Mutating an antibody Fv against an IraD/Gp25-like protein

Target, an IraD/Gp25-like domain-containing protein from Cellvibrionaceae (possibly one domain of it): MQGMNAETGKALNGIEHLKQSIHDILSTPVGTRVMRRSYGSRLMYLLDQPMNAYLIATIQAAVVEALDHYESRIKLNRVVVDNTADGRVDLTIEGFYVPDRRVIRLENITIRPG

Starting antibody variable domains: VH: QVQLVQSGAEVKKPGASVKVSCKASGYTSTYSTISWVRQAPGQGLEWMGVIFINGEKFYAQKLQGRVTMTTDTSTSTAYMELRSLRSDDTAVYYCARYFDGGFDVWGQGTTVTVSS VL: DIQMTQSPSSLSASVGDRVTITCRASEDVYLLLSWYQQKPGKAPKLLIYAADELETGVPSRFSGSGSGTDFTLTISSLQPEDFATYYCQQGYSGPTFGQGTKLEIK

Folding the sequences together gives this model.
């Protein structure tokens, strides 16, 4: 049981670190003129708007582009916007996790403006 | 820096089709979301459509049924095909990187002339 | 489609002038409004995004304001290189552009 808990803890730490990195990349503050245009995501000013199919597609594309540029541990297959509450966006991210050489599904990735 | 390089000018007859290419370079991602915008001589800018990385496509209502946008991620190239050309399709056709609701990088433009 | 109407259609001004161009959307586009500069024979250049955010490399004399349906581009002290056509564009739905404002030297 201790080895399994240590192995579970290590696996969770690896995936937890990936989720933290994804959150950091996507939550980079909007509007700083000194920030590189392609670093992180400019999602923050999209998140307070009423959603429509076009805006959802815009958000999904922005997530894919940001993560493909800055997070090499995952090769994205798809991003789903779960649009569950005002002022925030919940994401499901599916991709090939390079360290473990398997497809993973990261649920409940929450992005909010403030 | 991201650069967008488009294919050369085209002269077409009414009823023909044209396919313009747009190659992205200078970016570590193999693909960016590319949209197409045209400008008739002496006129303003007209959005034509976009193909998002998830495969979802949005076309301007006026062009629905005549336009197809595709991508080839292996070459970082986007394509716009406009069919059943008319003389009022004469314009400069731009590709532009669509990002966060706007267009931050533009190709140099491709002149398409439709005349008898 | 969301229609974007710019005012004025053309404008004459002198170097050093303060210039204001307005853009009205037919529907609420929230903050999803961009401004572009275009010189003859050239592709448009992004100036302002998200209504008031200055694109990298754009001089600070350019500024944007507004939300919802009414937006403004301001050039605080006009320079010789600012004589161009300016376009607004909404990005809340399928993008649409204003008809353009031609800014000419007086």
């Amino acid at each position: 049981m201790q080895g399994m808990n240590a192995e579970t803890g290590k696996a969770l730490n690896g995936i937890e670190h990936l989720k933290q990195s994804i959150h950091d990349i996507l939550s980079t503050p909007v509007g700083t003129r000194v920030m590189r245009r392609s670093y992180g995501s400019r999602l923050m000013y999209l998140l307070d708007q009423p959603m429509n199919a076009y805006l959802i597609a815009t958000i999904q594309a922005a997530v894919v582009e940001a993560l493909d540029h800055y997070e090499s541990r995952i090769k994205l297959n798809r991003v789903v916007v779960d649009n569950t509450a005002d002022g925030r966006v919940d994401l499901t991210i599916e991709g090939f996790y390079v360290p473990d050489r398997r497809v993973i599904r990261l649920e409940n990735i929450t992005i909010r403006p403030g | 820096q991201v650069q967008l390089v488009q294919s050369g000018a085209e002269v077409k007859k009414p009823g023909a089709s044209v396919k313009v290419s747009c190659k992205a370079s200078g970016y570590t991602s193999t693909y960016s979301t590319i949209s197409w915008v045209r400008q008739a001589p002496g006129q303003g800018l007209e959005w034509m459509g976009v193909i998002f990385i998830n495969g979802e496509k949005f076309y301007a209502q006026k062009l629905q049924g005549r336009v197809t946008m595709t991508t080839d991620t292996s070459t970082s190239t986007a394509y716009m095909e406009l069919r059943s050309l008319r003389s009022d399709d004469t314009a400069v056709y731009y590709c532009a990187r669509y990002f966060d609701g706007g267009f931050d990088v533009w190709g140099q433009g491709t002149t398409v002339t439709v005349s008898s | 489609d969301i229609q974007m109407t710019q005012s004025p259609s053309s404008l004459s001004a002198s170097v050093g002038d303060r210039v204001t161009i307005t853009c009205r959307a037919s529907e609420d586009v929230y903050l999803l409004l961009s401004w572009y500069q275009q010189k003859p024979g050239k592709a448009p250049k992004l100036l302002i995004y998200a209504a008031d955010e200055l694109e990298t490399g754009v001089p600070s004399r350019f500024s944007g304001s507004g939300s919802g349906t009414d937006f403004t581009l301001t050039i605080s002290s006009l320079q010789p290189e600012d004589f161009a056509t300016y376009y607004c564009q909404q990005g809340y739905s399928g993008p649409t552009f204003g008809q353009g404002t031609k800014l000419e030297i007086k």

The site centres on a helical stretch of the target from Ala53 to Asp68, with Tyr45 and Leu46 in another helical segment and Arg42, Asp48, Gln49, Pro50 and Asn52 in loops. Antibody residues carry H: for the heavy chain or L: for the light chain, and unprefixed residues are the target's. Numbering is sequential along each chain, not a standard antibody scheme.

Nothing here is measured in a lab: all structures and outcomes are computed predictions. Each variant is compared with the parent sequence, meaning the best design so far.

Q: What does L:p.Leu31Tyr do in CDR-L1?

A: Its predicted effect is neutral, so the parent sequence stays. The leucine has no steady target contact, whereas the tyrosine packs against Tyr45, and H:Asn54 gains a hydrogen bond to Gln60. Extra contacts alone do not guarantee a better design.

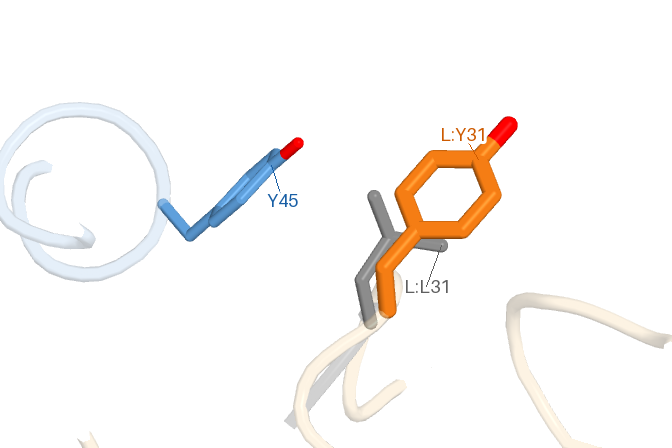
L:p.Leu31Tyr beside Tyr45, with the old binder laid onto the new pose, the old side chain gray, the new one orange and target residues blue. These views use one predicted model apiece and draw its polar contacts as dashes; the discussion ignores those that don't recur across predictions.

Q: How do H:p.Val50Tyr, H:p.Phe52Leu and H:p.Asn54Phe fare together in CDR-H2?

A: They are predicted to destabilize the complex greatly and are discarded. In the parent sequence, H:Phe52 lies against Tyr54, Ala57, Thr58 and Ala61, while H:Val50 grazes Tyr54 and H:Asn54 grazes Gln60. The variant cannot be placed reliably on the target. Losing one ring and crowding in two others could both matter.

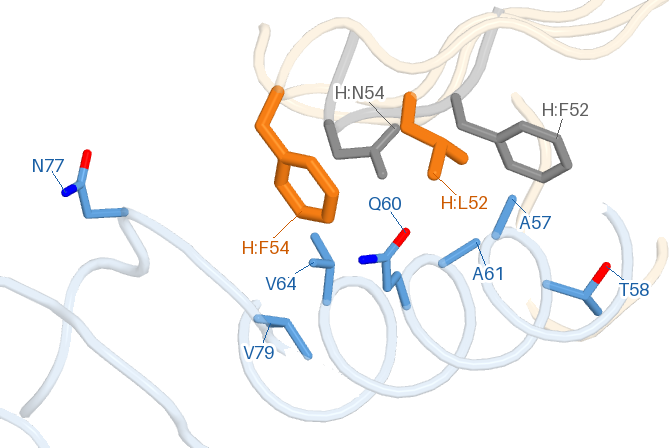
H:p.Phe52Leu and H:p.Asn54Phe with Ala57, Thr58, Gln60, Ala61 and Val64.

Q: What about H:p.Ile53Leu in CDR-H2, L:p.Tyr49Lys in the framework and L:p.Tyr92Leu in CDR-L3?

A: Predicted stability is about unchanged, and none is kept. H:Leu53 loses the isoleucine's packing on Ala61 and Val64, and L:Lys49 loses the tyrosine's on Arg42. L:Leu92 rests on Gln49, without the earlier hydrogen bonds to Pro50 and Asn52. The antibody shifts, and new polar contacts, including a salt bridge from L:Asp52 to Arg37, may compensate.

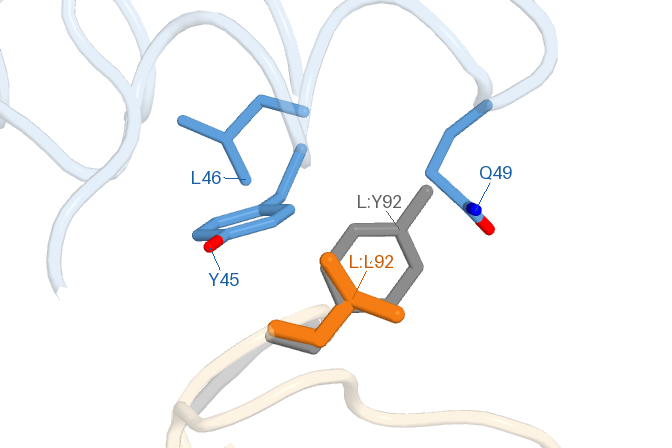
L:p.Tyr92Leu with Tyr45, Leu46 and Gln49, the old binder laid onto the new pose.

Q: What follows from H:p.Tyr27Asn in CDR-H1?

A: The prediction hardly moves, and the tyrosine stays. The smaller asparagine gives up packing on His69, while the backbone of H:Thr30 gains a hydrogen bond to Asp68. This peripheral aromatic contact appears dispensable.

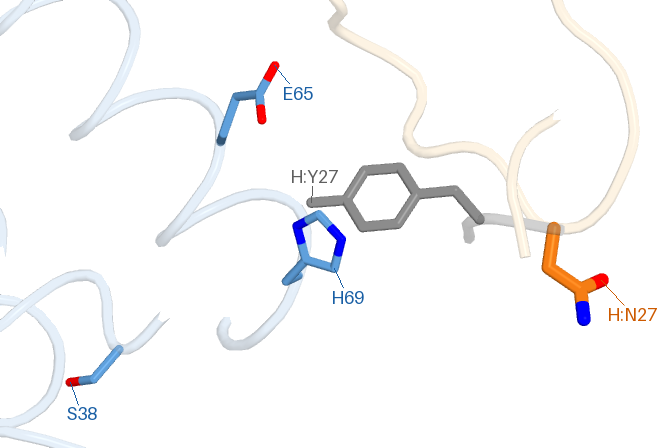
H:p.Tyr27Asn with Ser38, Glu65 and His69.

Q: How does L:p.Leu54His in CDR-L2 compare?

A: It is predicted to be neutral and is not adopted. Neither side chain touches the target steadily, which probably explains the indifference, although L:Tyr92 picks up packing on Leu55.

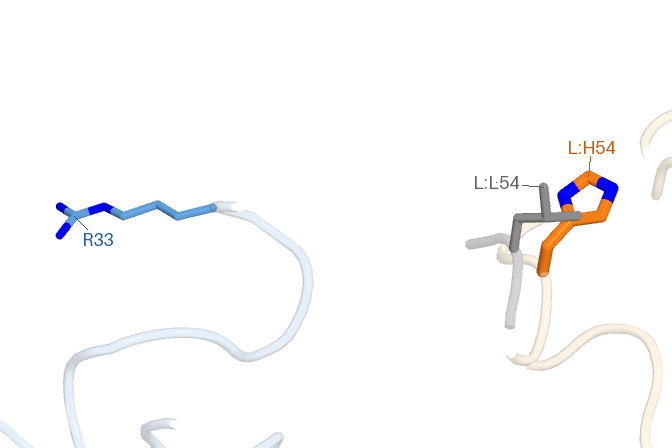
L:p.Leu54His with Arg33.

Q: What happens when H:p.Tyr27Asn joins H:p.Phe58Tyr in CDR-H2 and L:p.Tyr92Gly in CDR-L3?

A: A large destabilization is predicted, so the set is dropped. No dependable pose emerges. Since H:p.Tyr27Asn is tolerated alone, suspicion falls on the other two. H:Phe58 normally covers Ala53, Tyr54 and Ala57, where a hydroxyl might fit poorly, and glycine could loosen the loop through which L:Tyr92 bonds to Pro50 and Asn52.

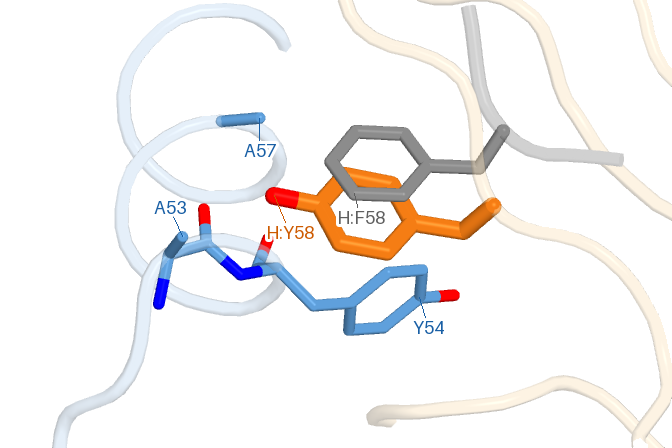
H:p.Phe58Tyr with Ala53, Tyr54 and Ala57.

Q: What is the effect of H:p.Val50Arg in CDR-H2?

A: This single mutation is predicted to destabilize the complex severely and is rejected. Valine only brushes Tyr54, yet with arginine there is no trustworthy pose. The earlier variant with tyrosine here fares similarly, suggesting little room for a large side chain. Burying a charge could add to the cost.

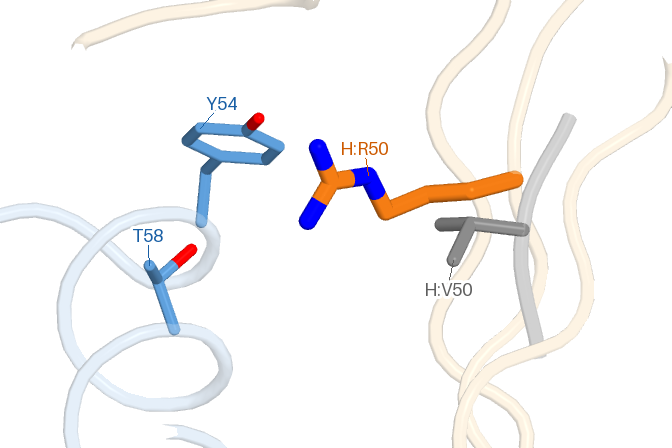
H:p.Val50Arg with Tyr54 and Thr58.

Q: What does L:p.Ser93Asn do in CDR-L3?

A: It is predicted to stabilize the complex and enters the parent sequence. Serine scarcely reaches Tyr54, whereas asparagine packs against Asn52, and neighbouring L:Tyr92 adds contact with Leu55. The slightly longer polar side chain seems to suit this polar target loop.

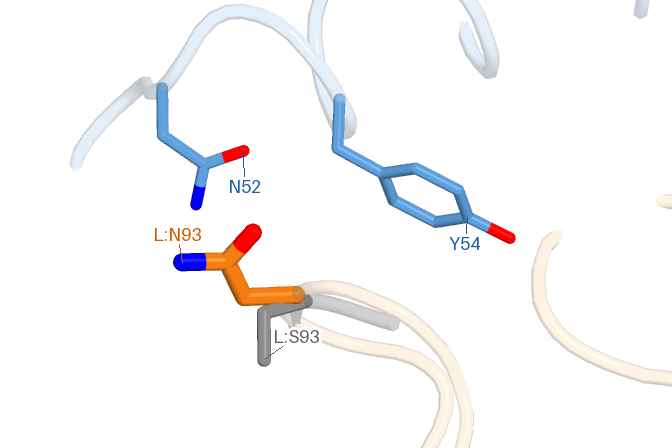
L:p.Ser93Asn with Asn52 and Tyr54.

Q: And L:p.Pro95Ile, in the same loop?

A: Predicted stability stays level, and proline is retained. Its ring packs on Tyr54, which isoleucine only skims. The pose moves, and H:Tyr98 leaves Tyr54 and its packing on Thr58 for Arg42. New hydrogen bonds to Gln60 and Glu65 may offset those losses.

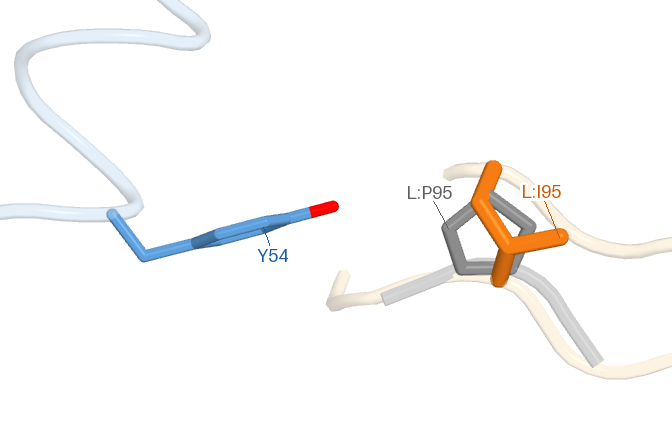
L:p.Pro95Ile with Tyr54, the old binder laid onto the new pose.

Q: How does L:p.Tyr30Phe in CDR-L1 fare?

A: No real change is predicted, and it is not carried forward. Both rings lie against Gln49 and Pro50, so the hydroxyl apparently contributes little.

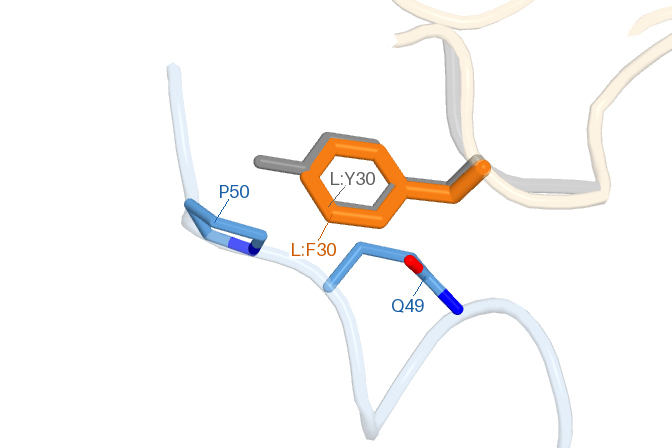
L:p.Tyr30Phe with Gln49 and Pro50.

Q: What comes of H:p.Tyr31Lys in CDR-H1 with H:p.Ile53Met and L:p.Tyr49Gln?

A: The combination is computed to be neutral and is set aside. H:Lys31 trades packing on Val64 and Asp68 for a glancing touch on Asn77. H:Met53 keeps Val64 but loses Ala61, and L:Gln49 lets go of Arg42. As the antibody shifts, CDR-H3 also loses packing on Arg42, perhaps balanced by CDR-L1 settling against Tyr45.

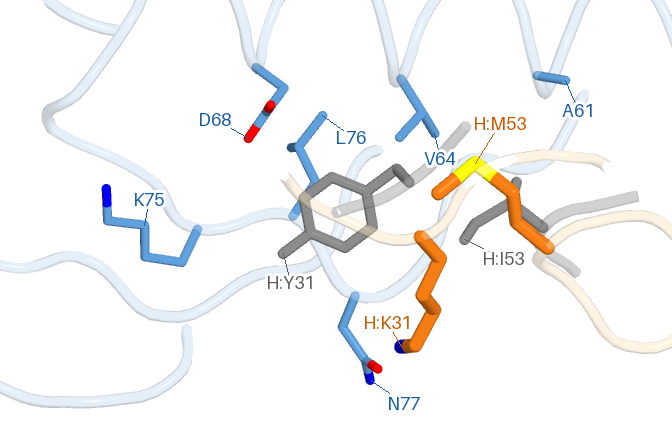
H:p.Ile53Met and H:p.Tyr31Lys with Ala61, Val64, Asp68 and Asn77.

Q: What does L:p.Tyr30Leu change?

A: Predicted stability is much the same, so the parent sequence stands. Leucine packs on Leu46 and Gln49 instead of Gln49 and Pro50. The pose shifts, separating H:Phe99 from Arg42 and L:Ala50 from Tyr45. A ring here is evidently optional.

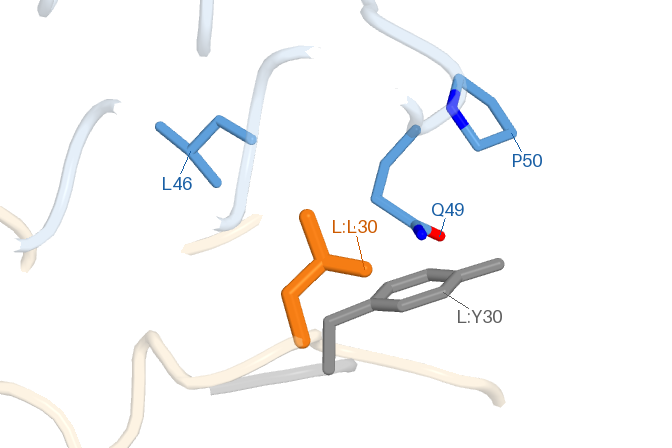
L:p.Tyr30Leu with Leu46, Gln49 and Pro50.

Q: How does H:p.Tyr98His in CDR-H3 compare?

A: Histidine is predicted to stabilize the complex and is carried forward. Like tyrosine, it packs on Tyr54 and Thr58 and hydrogen-bonds to Tyr54, though the bond to Thr58 disappears. L:Tyr92 gains packing on Pro50. A smaller polar ring may sit more comfortably against the helix, but the contacts do not fully explain the gain.

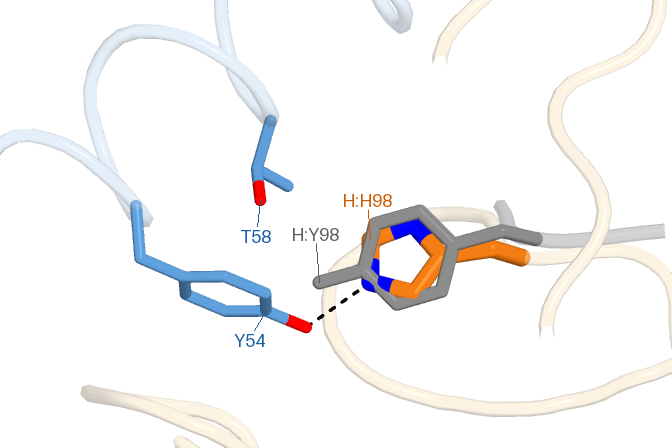
H:p.Tyr98His with Tyr54 and Thr58.

Q: What about H:p.Thr33Ser in CDR-H1, H:p.Glu56Thr in CDR-H2 and L:p.Tyr30Asn?

A: Together they are predicted to destabilize the complex, and none is kept. Both heavy-chain positions touch the helix only lightly, before and after. L:Asn30 holds Gln49 but not Pro50, while L:Tyr92 also loses packing on Pro50 and L:Glu53 on Tyr45. Thinner light-chain packing is a possible cause, though no mutation is isolated.

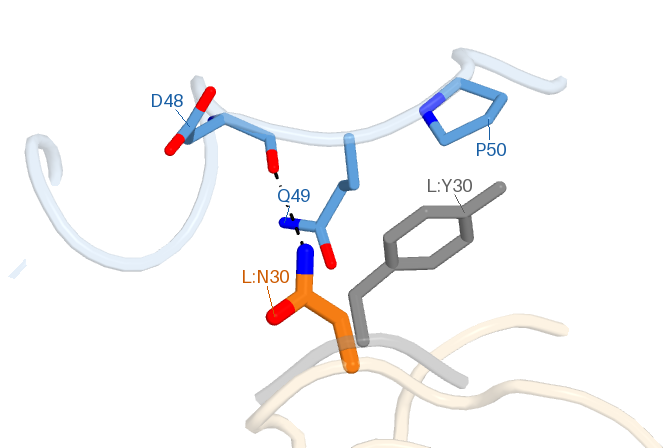
L:p.Tyr30Asn with Asp48, Gln49 and Pro50.

Q: What happens with H:p.Tyr31Ala, L:p.Tyr30Gly and L:p.Leu31His?

A: The trio is predicted to stabilize the complex, and all three join the parent sequence. H:Ala31 gives up the tyrosine's contact with Val64, L:Gly30 only grazes Gln49, and L:His31 comes lightly against Asp48. L:Glu55 loses a salt bridge to Arg42, but L:Asp28 now hydrogen-bonds to Gln49 through both backbone and side chain. Less bulk may let CDR-L1 approach the target loop differently, though the credit belongs to the set.

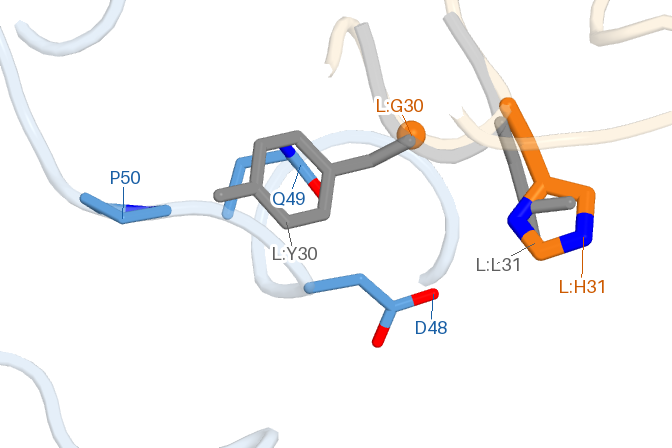
L:p.Tyr30Gly and L:p.Leu31His with Asp48, Gln49 and Pro50.

Q: What is the effect of H:p.Asp100Tyr in CDR-H3?

A: It is neutral in the prediction, and aspartate remains. Aspartate packs only on Arg42, whereas tyrosine also reaches Ser41, Leu46 and Ala62 and hydrogen-bonds to the Arg42 backbone. However, L:Asp28 loses its bonds to Gln49, so a gain in one loop may be cancelled in another.

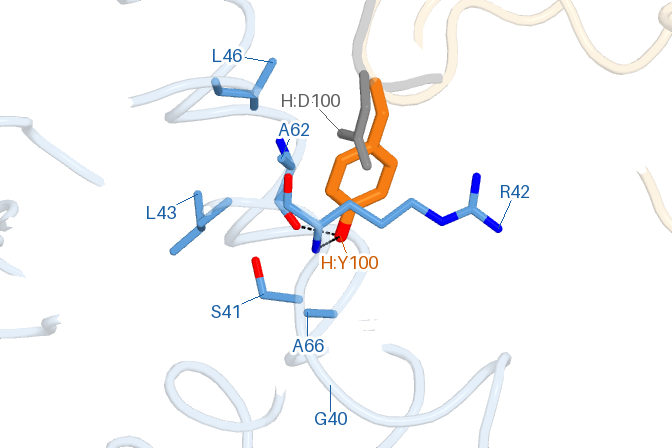
H:p.Asp100Tyr with Ser41, Arg42, Leu46 and Ala62.

Q: How does H:p.Phe52Met in CDR-H2 fare?

A: Methionine is predicted to destabilize the complex and is not kept. Phenylalanine spans Tyr54, Ala57, Thr58 and Ala61, while methionine meets only Ala57 and Gln60. The pose slides, and despite some new packing, H:Ile53 loses Ala61, H:Phe58 loses Ala57 and H:His98 loses its hydrogen bond to Tyr54. The flat, rigid ring probably helps hold its neighbours in register.

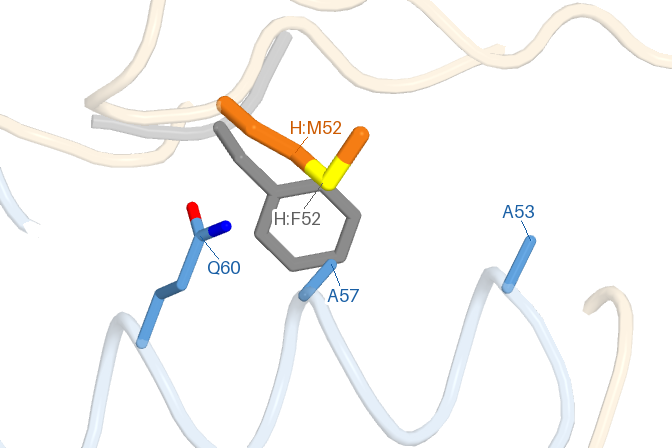
H:p.Phe52Met with Ala53, Ala57 and Gln60, the old binder laid onto the new pose.

Q: What follows from H:p.Glu56Thr and H:p.Phe58Lys in CDR-H2 with H:p.Gly102Glu in CDR-H3?

A: Destabilization is predicted, and the parent sequence is retained. H:Glu102 makes a salt bridge to Arg42 where glycine had no steady contact. But H:Thr56 loses the glutamate's faint touch on the helix, and H:Lys58 merely brushes Ala53 and Tyr54. Lysine plausibly covers this nonpolar patch poorly, although H:p.Glu56Thr, present in an earlier unfavorable set, cannot be excluded.

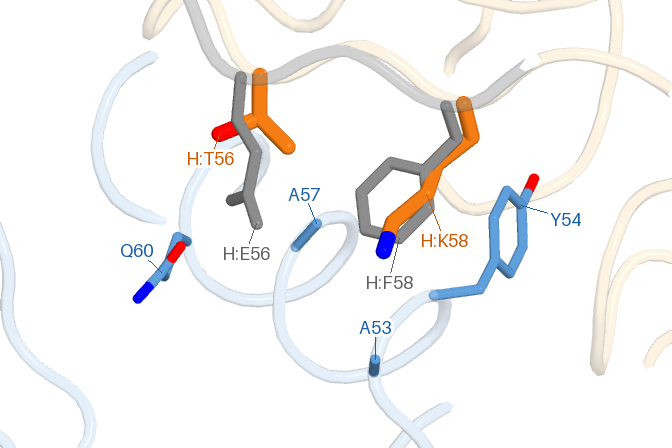
H:p.Phe58Lys and H:p.Glu56Thr with Ala53, Tyr54, Ala57 and Gln60.

Q: Which design is best overall?

A: It carries H:p.Tyr31Ala, H:p.Tyr98His, L:p.Tyr30Gly, L:p.Leu31His and L:p.Ser93Asn. It is predicted to form a far more stable complex than the starting antibody, with a confidently modelled interface.

Its sequence: VH: QVQLVQSGAEVKKPGASVKVSCKASGYTSTASTISWVRQAPGQGLEWMGVIFINGEKFYAQKLQGRVTMTTDTSTSTAYMELRSLRSDDTAVYYCARHFDGGFDVWGQGTTVTVSS VL: DIQMTQSPSSLSASVGDRVTITCRASEDVGHLLSWYQQKPGKAPKLLIYAADELETGVPSRFSGSGSGTDFTLTISSLQPEDFATYYCQQGYNGPTFGQGTKLEIK

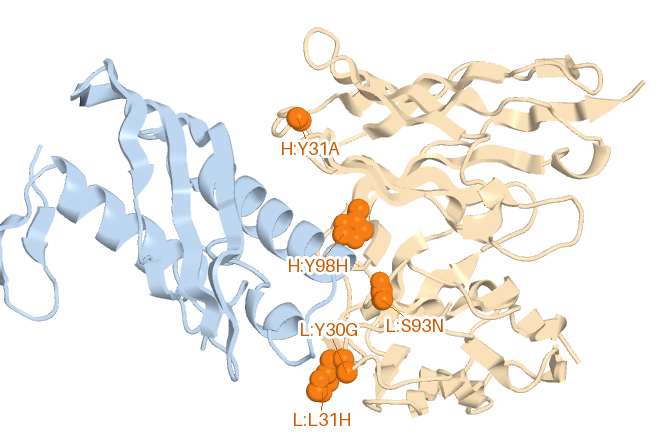
The whole final complex, with the target pale blue, the binder pale orange and side chains that differ from the start as orange spheres.

Q: What does this target want from a binder?

A: The predictions favor nonpolar cover for the helix from Ala53 to Val64, whose alanines leave room for broad side chains. Phenylalanine is preferred at H:52 and probably at H:58, though the latter changes only in combinations. H:Ile53 extends this patch but appears more tolerant. Beside Tyr54, the compact, hydrogen-bonding ring of H:His98 is favored over tyrosine.

Along the target loop from Gln49 to Asn52, the predictions favor polar partners: L:Asn93 against Asn52, alongside hydrogen bonds from L:Tyr92 and L:Asp28. L:30 needs no ring, and glycine there does well together with L:His31 and H:Ala31. L:Leu32, L:Ala50 and L:Glu53 meet Tyr45, while H:Phe99, H:Asp100 and L:Tyr49 pack around Arg42.

The predictions argue against large or charged residues at H:50, against replacing the H:Phe52 ring with an aliphatic chain, and against giving up packing on the helix for a salt bridge elsewhere. An added contact is most promising when the rest of the interface stays in place.